A surface that sets tryptophans beside charged side chains poses a double problem: its partner must cover the greasy rings while leaving each charge with water or a suitable counterpart. One such surface belongs to the bacterial mitomycin resistance protein, which here was the target of a helical minibinder of 64 residues. Nothing was measured: all structures were predicted, and the effect of each substitution was inferred from a computed assessment of the interface.

Target sequence: MTHRDIAQFADIPNVGPATIKDLRTIGIHSPKDLIGQDPYQLYVRLCQLTNSRHDPCTLDIFMAAVSYMDGGPAQKWWEFSAERKRLLS

Starting binder sequence: NFNLPRDEFFDVATQRLLEEAANPRVSKRQIRRLYREVMRIMRRRRDSDLVKELMRDFFEHLMQ

In the starting model, the binder's first helix paired Asp7 with target Arg53 and Asp11 with target Arg84, while its Phe10 lay against target Cys57 and Trp77. From the third helix, Leu54 met target Cys57, Ile61 and Trp77, and Phe58 and His61 rested on target Trp78. Each round altered the best design so far, called the parent, and was judged against it.

In round 1 the binder was changed by L54I, and what followed was a large impairment of predicted binding. Binder Leu54 had nestled among target Cys57, Ile61 and Trp77, whereas the isoleucine variant could not be placed reliably. The two residues are isomers, which points to shape: isoleucine branches next to the backbone, a feature that may suit neither the helix nor this patch. The starting design remained the parent.

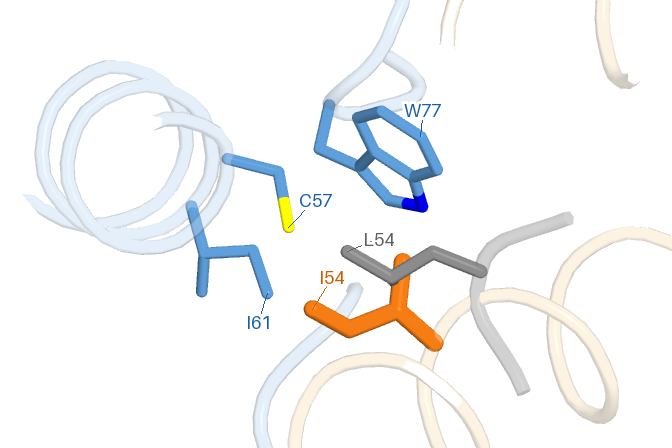
L54I beside target Cys57, Ile61 and Trp77, with the old side chain in gray, the new one in orange and target residues in blue. These views use one predicted model apiece and draw its polar contacts as dashes; a bond that most other predictions lack is treated as absent in the text.

Predicted affinity for the D57I variant of round 2 went down sharply. Binder Asp57, in the third helix, had only grazed target Trp77 and Trp78, yet with isoleucine there the complex had no dependable arrangement. A hydrophobic residue near tryptophans might seem attractive, but it brought no reward, and the faint original contacts did not explain the loss.

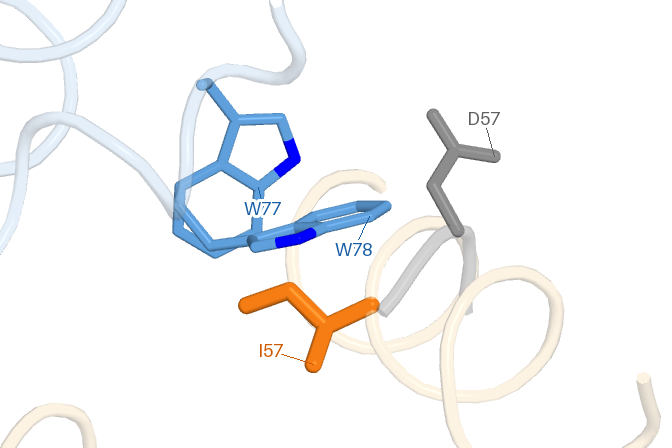
D57I, overlaid on the parent's pose, with target Trp77 and Trp78.

Round 3 introduced L54W/F58Y: modelled binding deteriorated greatly versus the parent. Binder Leu54 and Phe58 had covered the hydrophobic stretch from target Cys57 to Trp78, and their replacements yielded no trustworthy structure of the complex. Both grew larger, so crowding was plausible, though neither could be blamed separately.

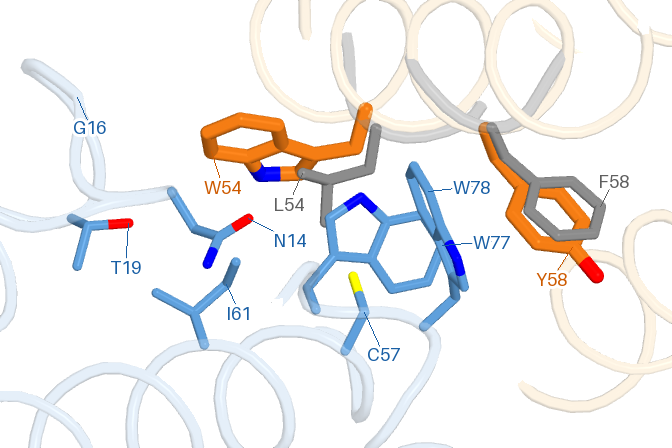
L54W/F58Y, overlaid on the parent's pose, with target residues including Cys57, Ile61, Trp77 and Trp78.

With D57W engineered into the binder in round 4, the target was predicted to find it a far looser partner. An indole could in principle stack with target Trp77 or Trp78, which the aspartate had brushed, but no settled binding mode emerged. As with isoleucine, giving up a small charged residue was costly.

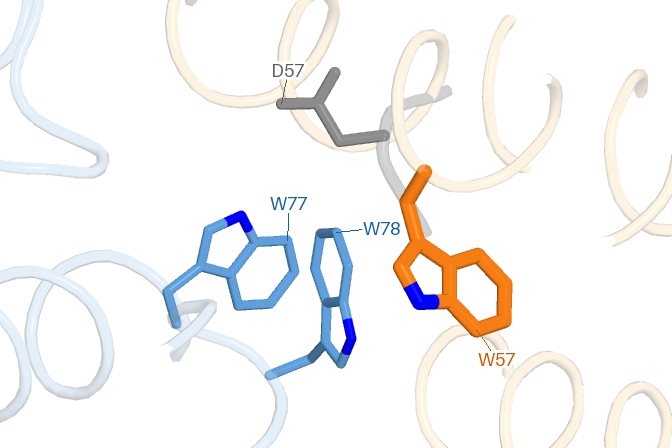
D57W beside target Trp77 and Trp78.

Round 5 changed the binder by F58W, and the computed consequence was impaired binding. The new ring lay on target Trp78, as the old one had, but contacts along the first helix shifted. Binder Asp7 and Asp11 lost their salt bridges to target Arg53 and Arg84, and binder Phe10 left target Cys57. New bridges, from binder Arg6 to target Asp55 and binder Asp11 to target Lys85, apparently did not compensate. The larger ring may have altered how the whole binder sat.

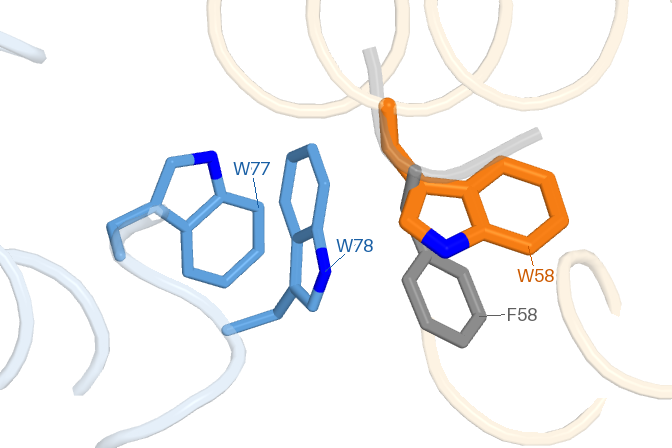
F58W beside target Trp77 and Trp78.

In round 6, predicted affinity for the R6Q/L50I variant fell steeply. Binder Arg6 had made no lasting contact, and binder Leu50 had only skimmed target Ala18, Thr19 and Thr58. The variant's placement was uncertain. Another branch close to the backbone of the third helix might have hurt, as might the lost positive charge, but the two effects were not separated.

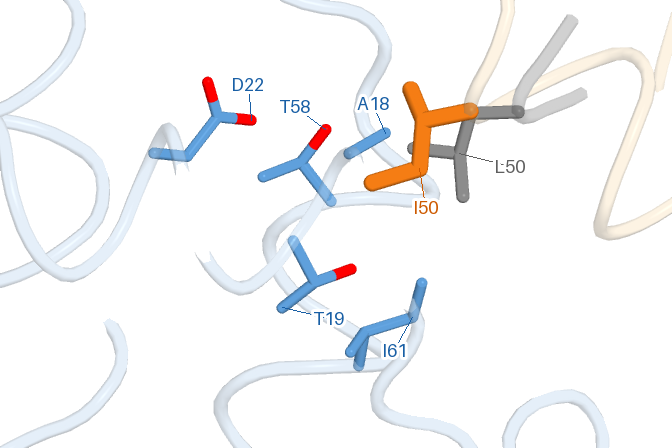
L50I beside target Ala18, Thr19, Asp22, Thr58 and Ile61.

Round 7 brought D7S/L54A: computed binding deteriorated relative to the parent. Serine removed the charge with which binder Asp7 had engaged target Arg53, and alanine removed most of the side chain that had reached target Cys57, Ile61 and Trp77. With no reliable model of the new complex, the cost could not be divided between them.

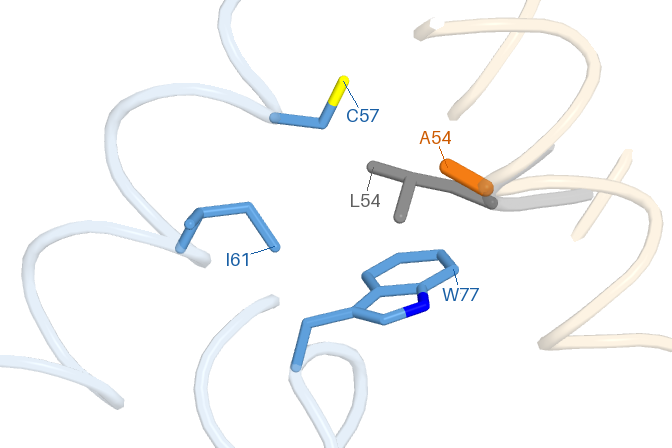
L54A, overlaid on the parent's pose, with target Cys57, Ile61 and Trp77.

Once D57P was built into the binder in round 8, the target was expected to hold it much more loosely. The light touch on target Trp77 and Trp78 gave way to an ill-defined complex. Proline lacks the amide hydrogen that a helix uses, but isoleucine and tryptophan had also fared badly, so the loss of aspartate itself may have been the common cause.

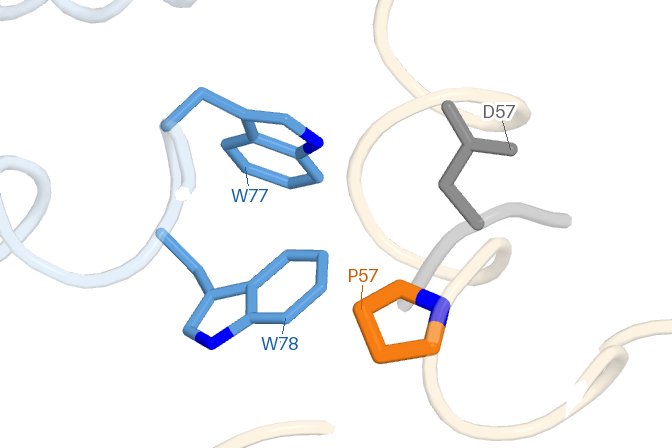
D57P, overlaid on the parent's pose, with target Trp77 and Trp78.

The binder was changed by S48Q/L54V in round 9, and a severe impairment was predicted. Its loop residue Ser48 had made a hydrogen bond to target Asp55, and its Leu54 had occupied the patch beside target Trp77; neither replacement could be located with confidence. Valine shares the early branch of isoleucine, which fitted round 1, although the longer glutamine could also have contributed.

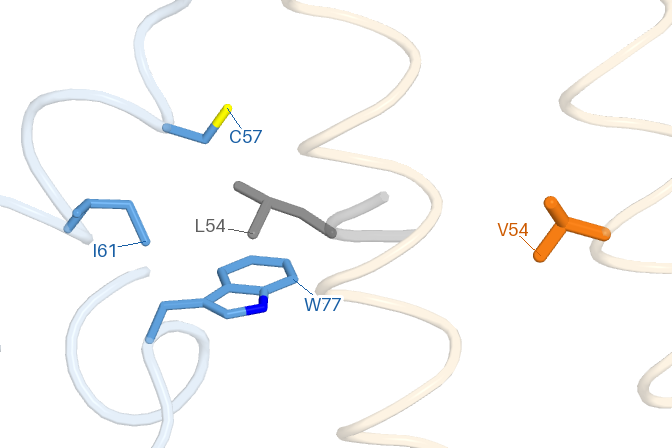
L54V, overlaid on the parent's pose, with target Cys57, Ile61 and Trp77.

Predicted affinity for the F58L variant of round 10 went up greatly. Leucine kept the contact with target Trp78, and the interface spread: binder Thr14 now met target Trp77, binder Leu18 met target Trp78, and binder Leu50 met target Ala18. At position 58, leucine thus ranked above phenylalanine, and phenylalanine above tryptophan. That order suggested that a smaller hydrophobic residue let the helices settle closer to the target. This variant became the parent.

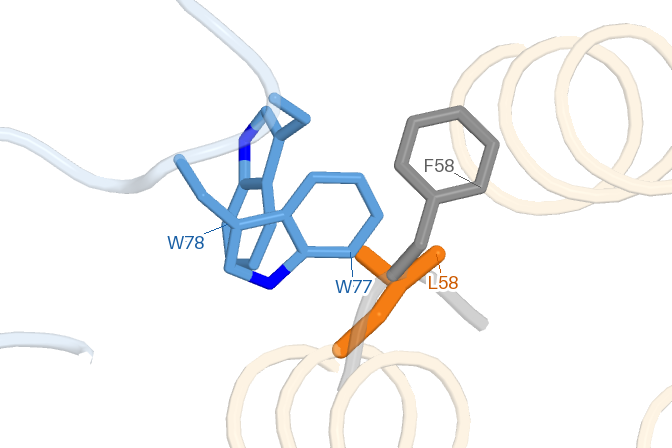
F58L beside target Trp77 and Trp78.

Round 11 added F10V/L54A: modelled binding improved over the new parent. Binder Val10 lay against target Asp55 and Cys57, where phenylalanine had touched Cys57 and Trp77. Binder Ala54 gave up target Cys57, kept Ile61 and Trp77, and made a backbone hydrogen bond to Trp77. Elsewhere, binder Thr14 reached target Trp78 and binder Arg45 formed a salt bridge with target Asp55. Against these gains, binder Ser48 lost its hydrogen bond, binder Leu50 drew away from target Ala18 and Cys57, and binder Asp11 approached the like charge of target Asp60.

Less bulk around target Trp77 may have let the binder's backbone come nearer. However, L54A had been part of a losing pair in round 7, so its value may have depended on context, and the credit belonged to the two substitutions jointly. Both were carried forward with F58L.

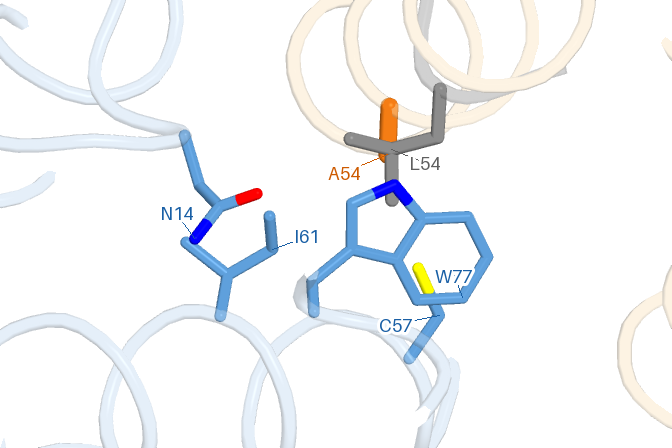
L54A beside target Asn14, Cys57, Ile61 and Trp77.

With V51P engineered into this binder in round 12, the target was predicted to find it an essentially unchanged partner. Binder Val51 had made glancing contact with target Asp55 and Thr58, whereas proline sat against Asp55 and Cys57. Binder Met55 gained target Trp77, but the Arg45 salt bridge disappeared and binder Ala54 left target Ile61. Proline is often tolerated near the start of a helix, which may have applied here. The parent was retained.

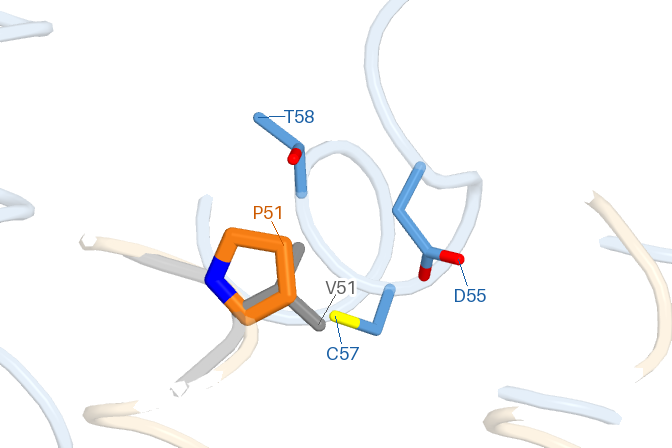
V51P beside target Asp55, Cys57 and Thr58.

Round 13 changed the binder by Q15D/V51P, with no net effect on computed binding. Position 15 of the first helix had no persistent contact as either residue. Proline again met target Asp55 and Cys57, and the binder again traded the Arg45 bridge for the Met55 contact. Binder Asp47 also moved clear of the like charge of target Asp55, without evident benefit. Neither substitution was kept.

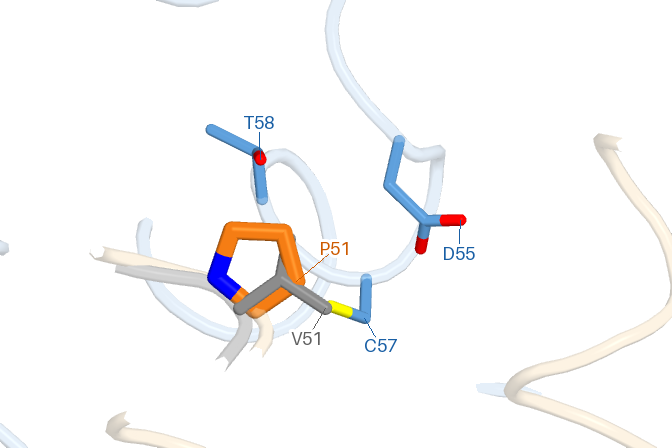
V51P with target Asp55, Cys57 and Thr58.

In round 14, predicted affinity for the E53M variant went down. Binder Glu53, in the third helix, had made hydrogen bonds to the backbone of target Gly16, Ala18 and Thr19 and to the Thr19 side chain. These residues lie at the start of a target helix, where exposed amide groups welcome a carboxylate. Methionine offered similar length without that chemistry and found no stable contact, which probably explained the decline, although the Arg45 bridge was also lost.

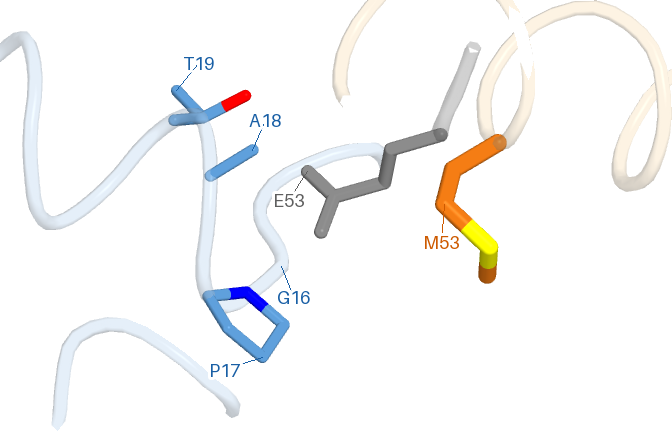
E53M beside target Gly16, Pro17, Ala18 and Thr19.

Round 15 tested S48D: predicted binding held steady versus the parent. In the binder's loop, a marginal contact with target His54 became a hydrogen bond, and binder Val51 and Met55 closed on target Asp55 and Trp77, respectively. The loss of the Arg45 bridge may have offset these gains, and serine stayed.

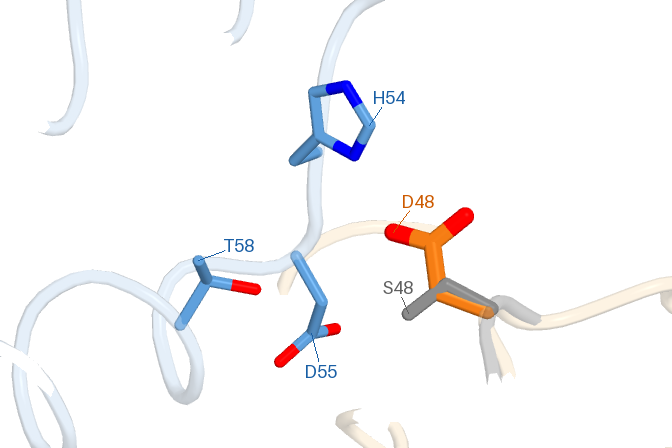
S48D beside target His54, Asp55 and Thr58.

When D11E/L58F was put into the binder in round 16, the target was expected to find it a much weaker partner. Binder Asp11 had bridged to target Arg84 and Lys85, and binder Leu58 had rested on target Trp78; the variant had no credible docked position. Reversing the favorable substitution of round 10 was a likely cause, though the extra reach of glutamate could also have disturbed the charge pairing.

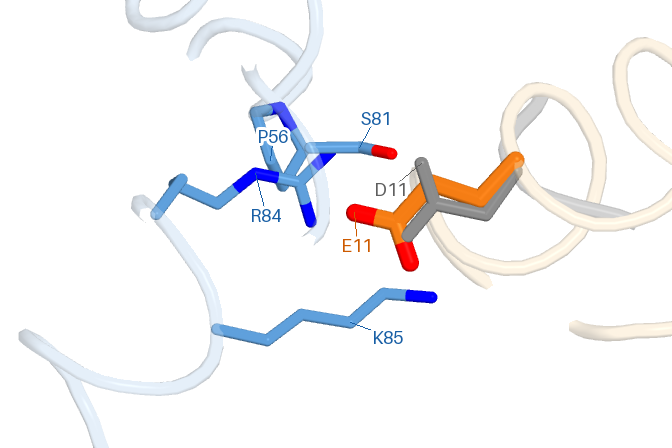
D11E, overlaid on the parent's pose, with target Pro56, Ser81, Arg84 and Lys85.

In round 17 the binder was changed by D57Y, and modelled binding suffered heavily. Binder Asp57 had lain at the fringe of target Asn14 and Trp78, and tyrosine left the complex unresolved. The sensitivity of this position therefore persisted in a different parent. Aspartate might have helped by keeping the edge of the interface polar, but its contacts supplied no clear explanation.

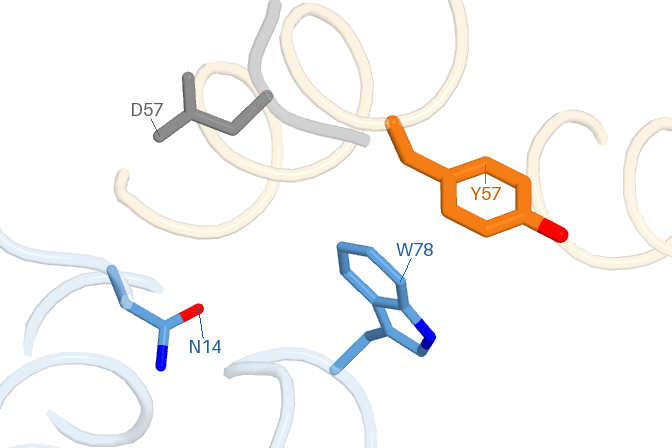
D57Y, overlaid on the parent's pose, with target Asn14 and Trp78.

Predicted affinity for the D7V/E53S variant of round 18 dropped. Valine could not replace the salt bridge from binder Asp7 to target Arg53, and serine was presumably too short to reach the target backbone that Glu53 had bound. Neither new residue kept a regular contact. Binder Glu8 took over the pairing with target Arg53, but bridges to target Lys85 and Asp55 were lost. The result agreed with round 14 without isolating either substitution.

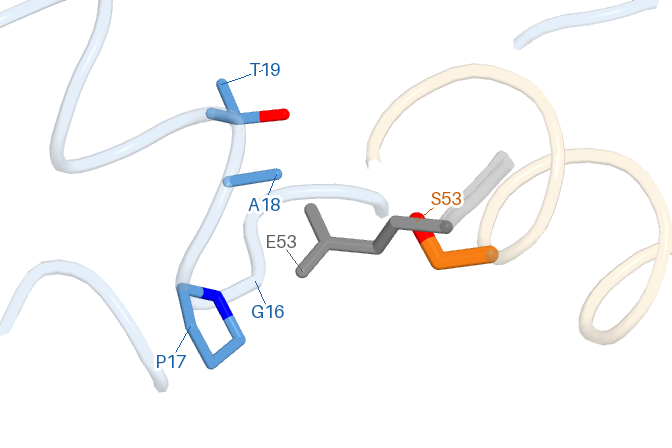
E53S beside target Gly16, Pro17, Ala18 and Thr19.

Round 19 examined R46N: computed binding stayed level with the parent. This binder loop position had no sustained contact with the target before or after, so its charge appeared dispensable. The substitution was not adopted.

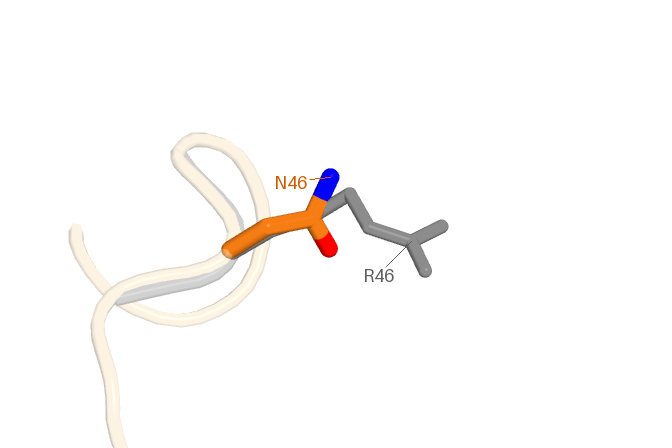
R46N, with no target residue near enough to be drawn.

The best design overall was that of round 11, which carried F10V/L54A/F58L. Its predicted binding was far better than that of the starting design, and its interface was modelled with confidence.

Final binder sequence: NFNLPRDEFVDVATQRLLEEAANPRVSKRQIRRLYREVMRIMRRRRDSDLVKEAMRDLFEHLMQ

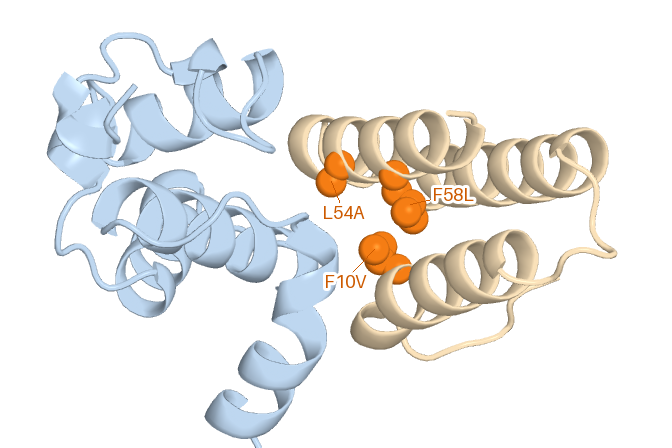
The whole final complex, with the target in pale blue, the binder in pale orange and the side chains that differ from the start as orange spheres.

The predictions favored a binder that met target Trp77, Trp78, Ile61 and Cys57 with side chains of modest size. Leucine at binder position 58 was the clearest preference. Alongside it, Val10 and Ala54 were favored as a pair, while Thr14, Leu18, Leu50 and His61 completed the packing. Around this core, the preferred binder placed Glu53 at the start of the target helix bearing Ala18 and Thr19, Asp7 against target Arg53, and Asp11 against target Arg84 and Lys85. It also kept Asp57, for which every replacement tried was far worse despite its slight contacts. The bridge from binder Arg45 to target Asp55 could be traded for other contacts, and binder positions 15, 46, 48 and 51 each tolerated a change.

The predictions argued against aromatic residues at binder position 58, against isoleucine at 54, and against removing the carboxylate at 53 or 57. Valine or tryptophan at 54 and isoleucine at 50 were also suspect, though each was seen only with another substitution.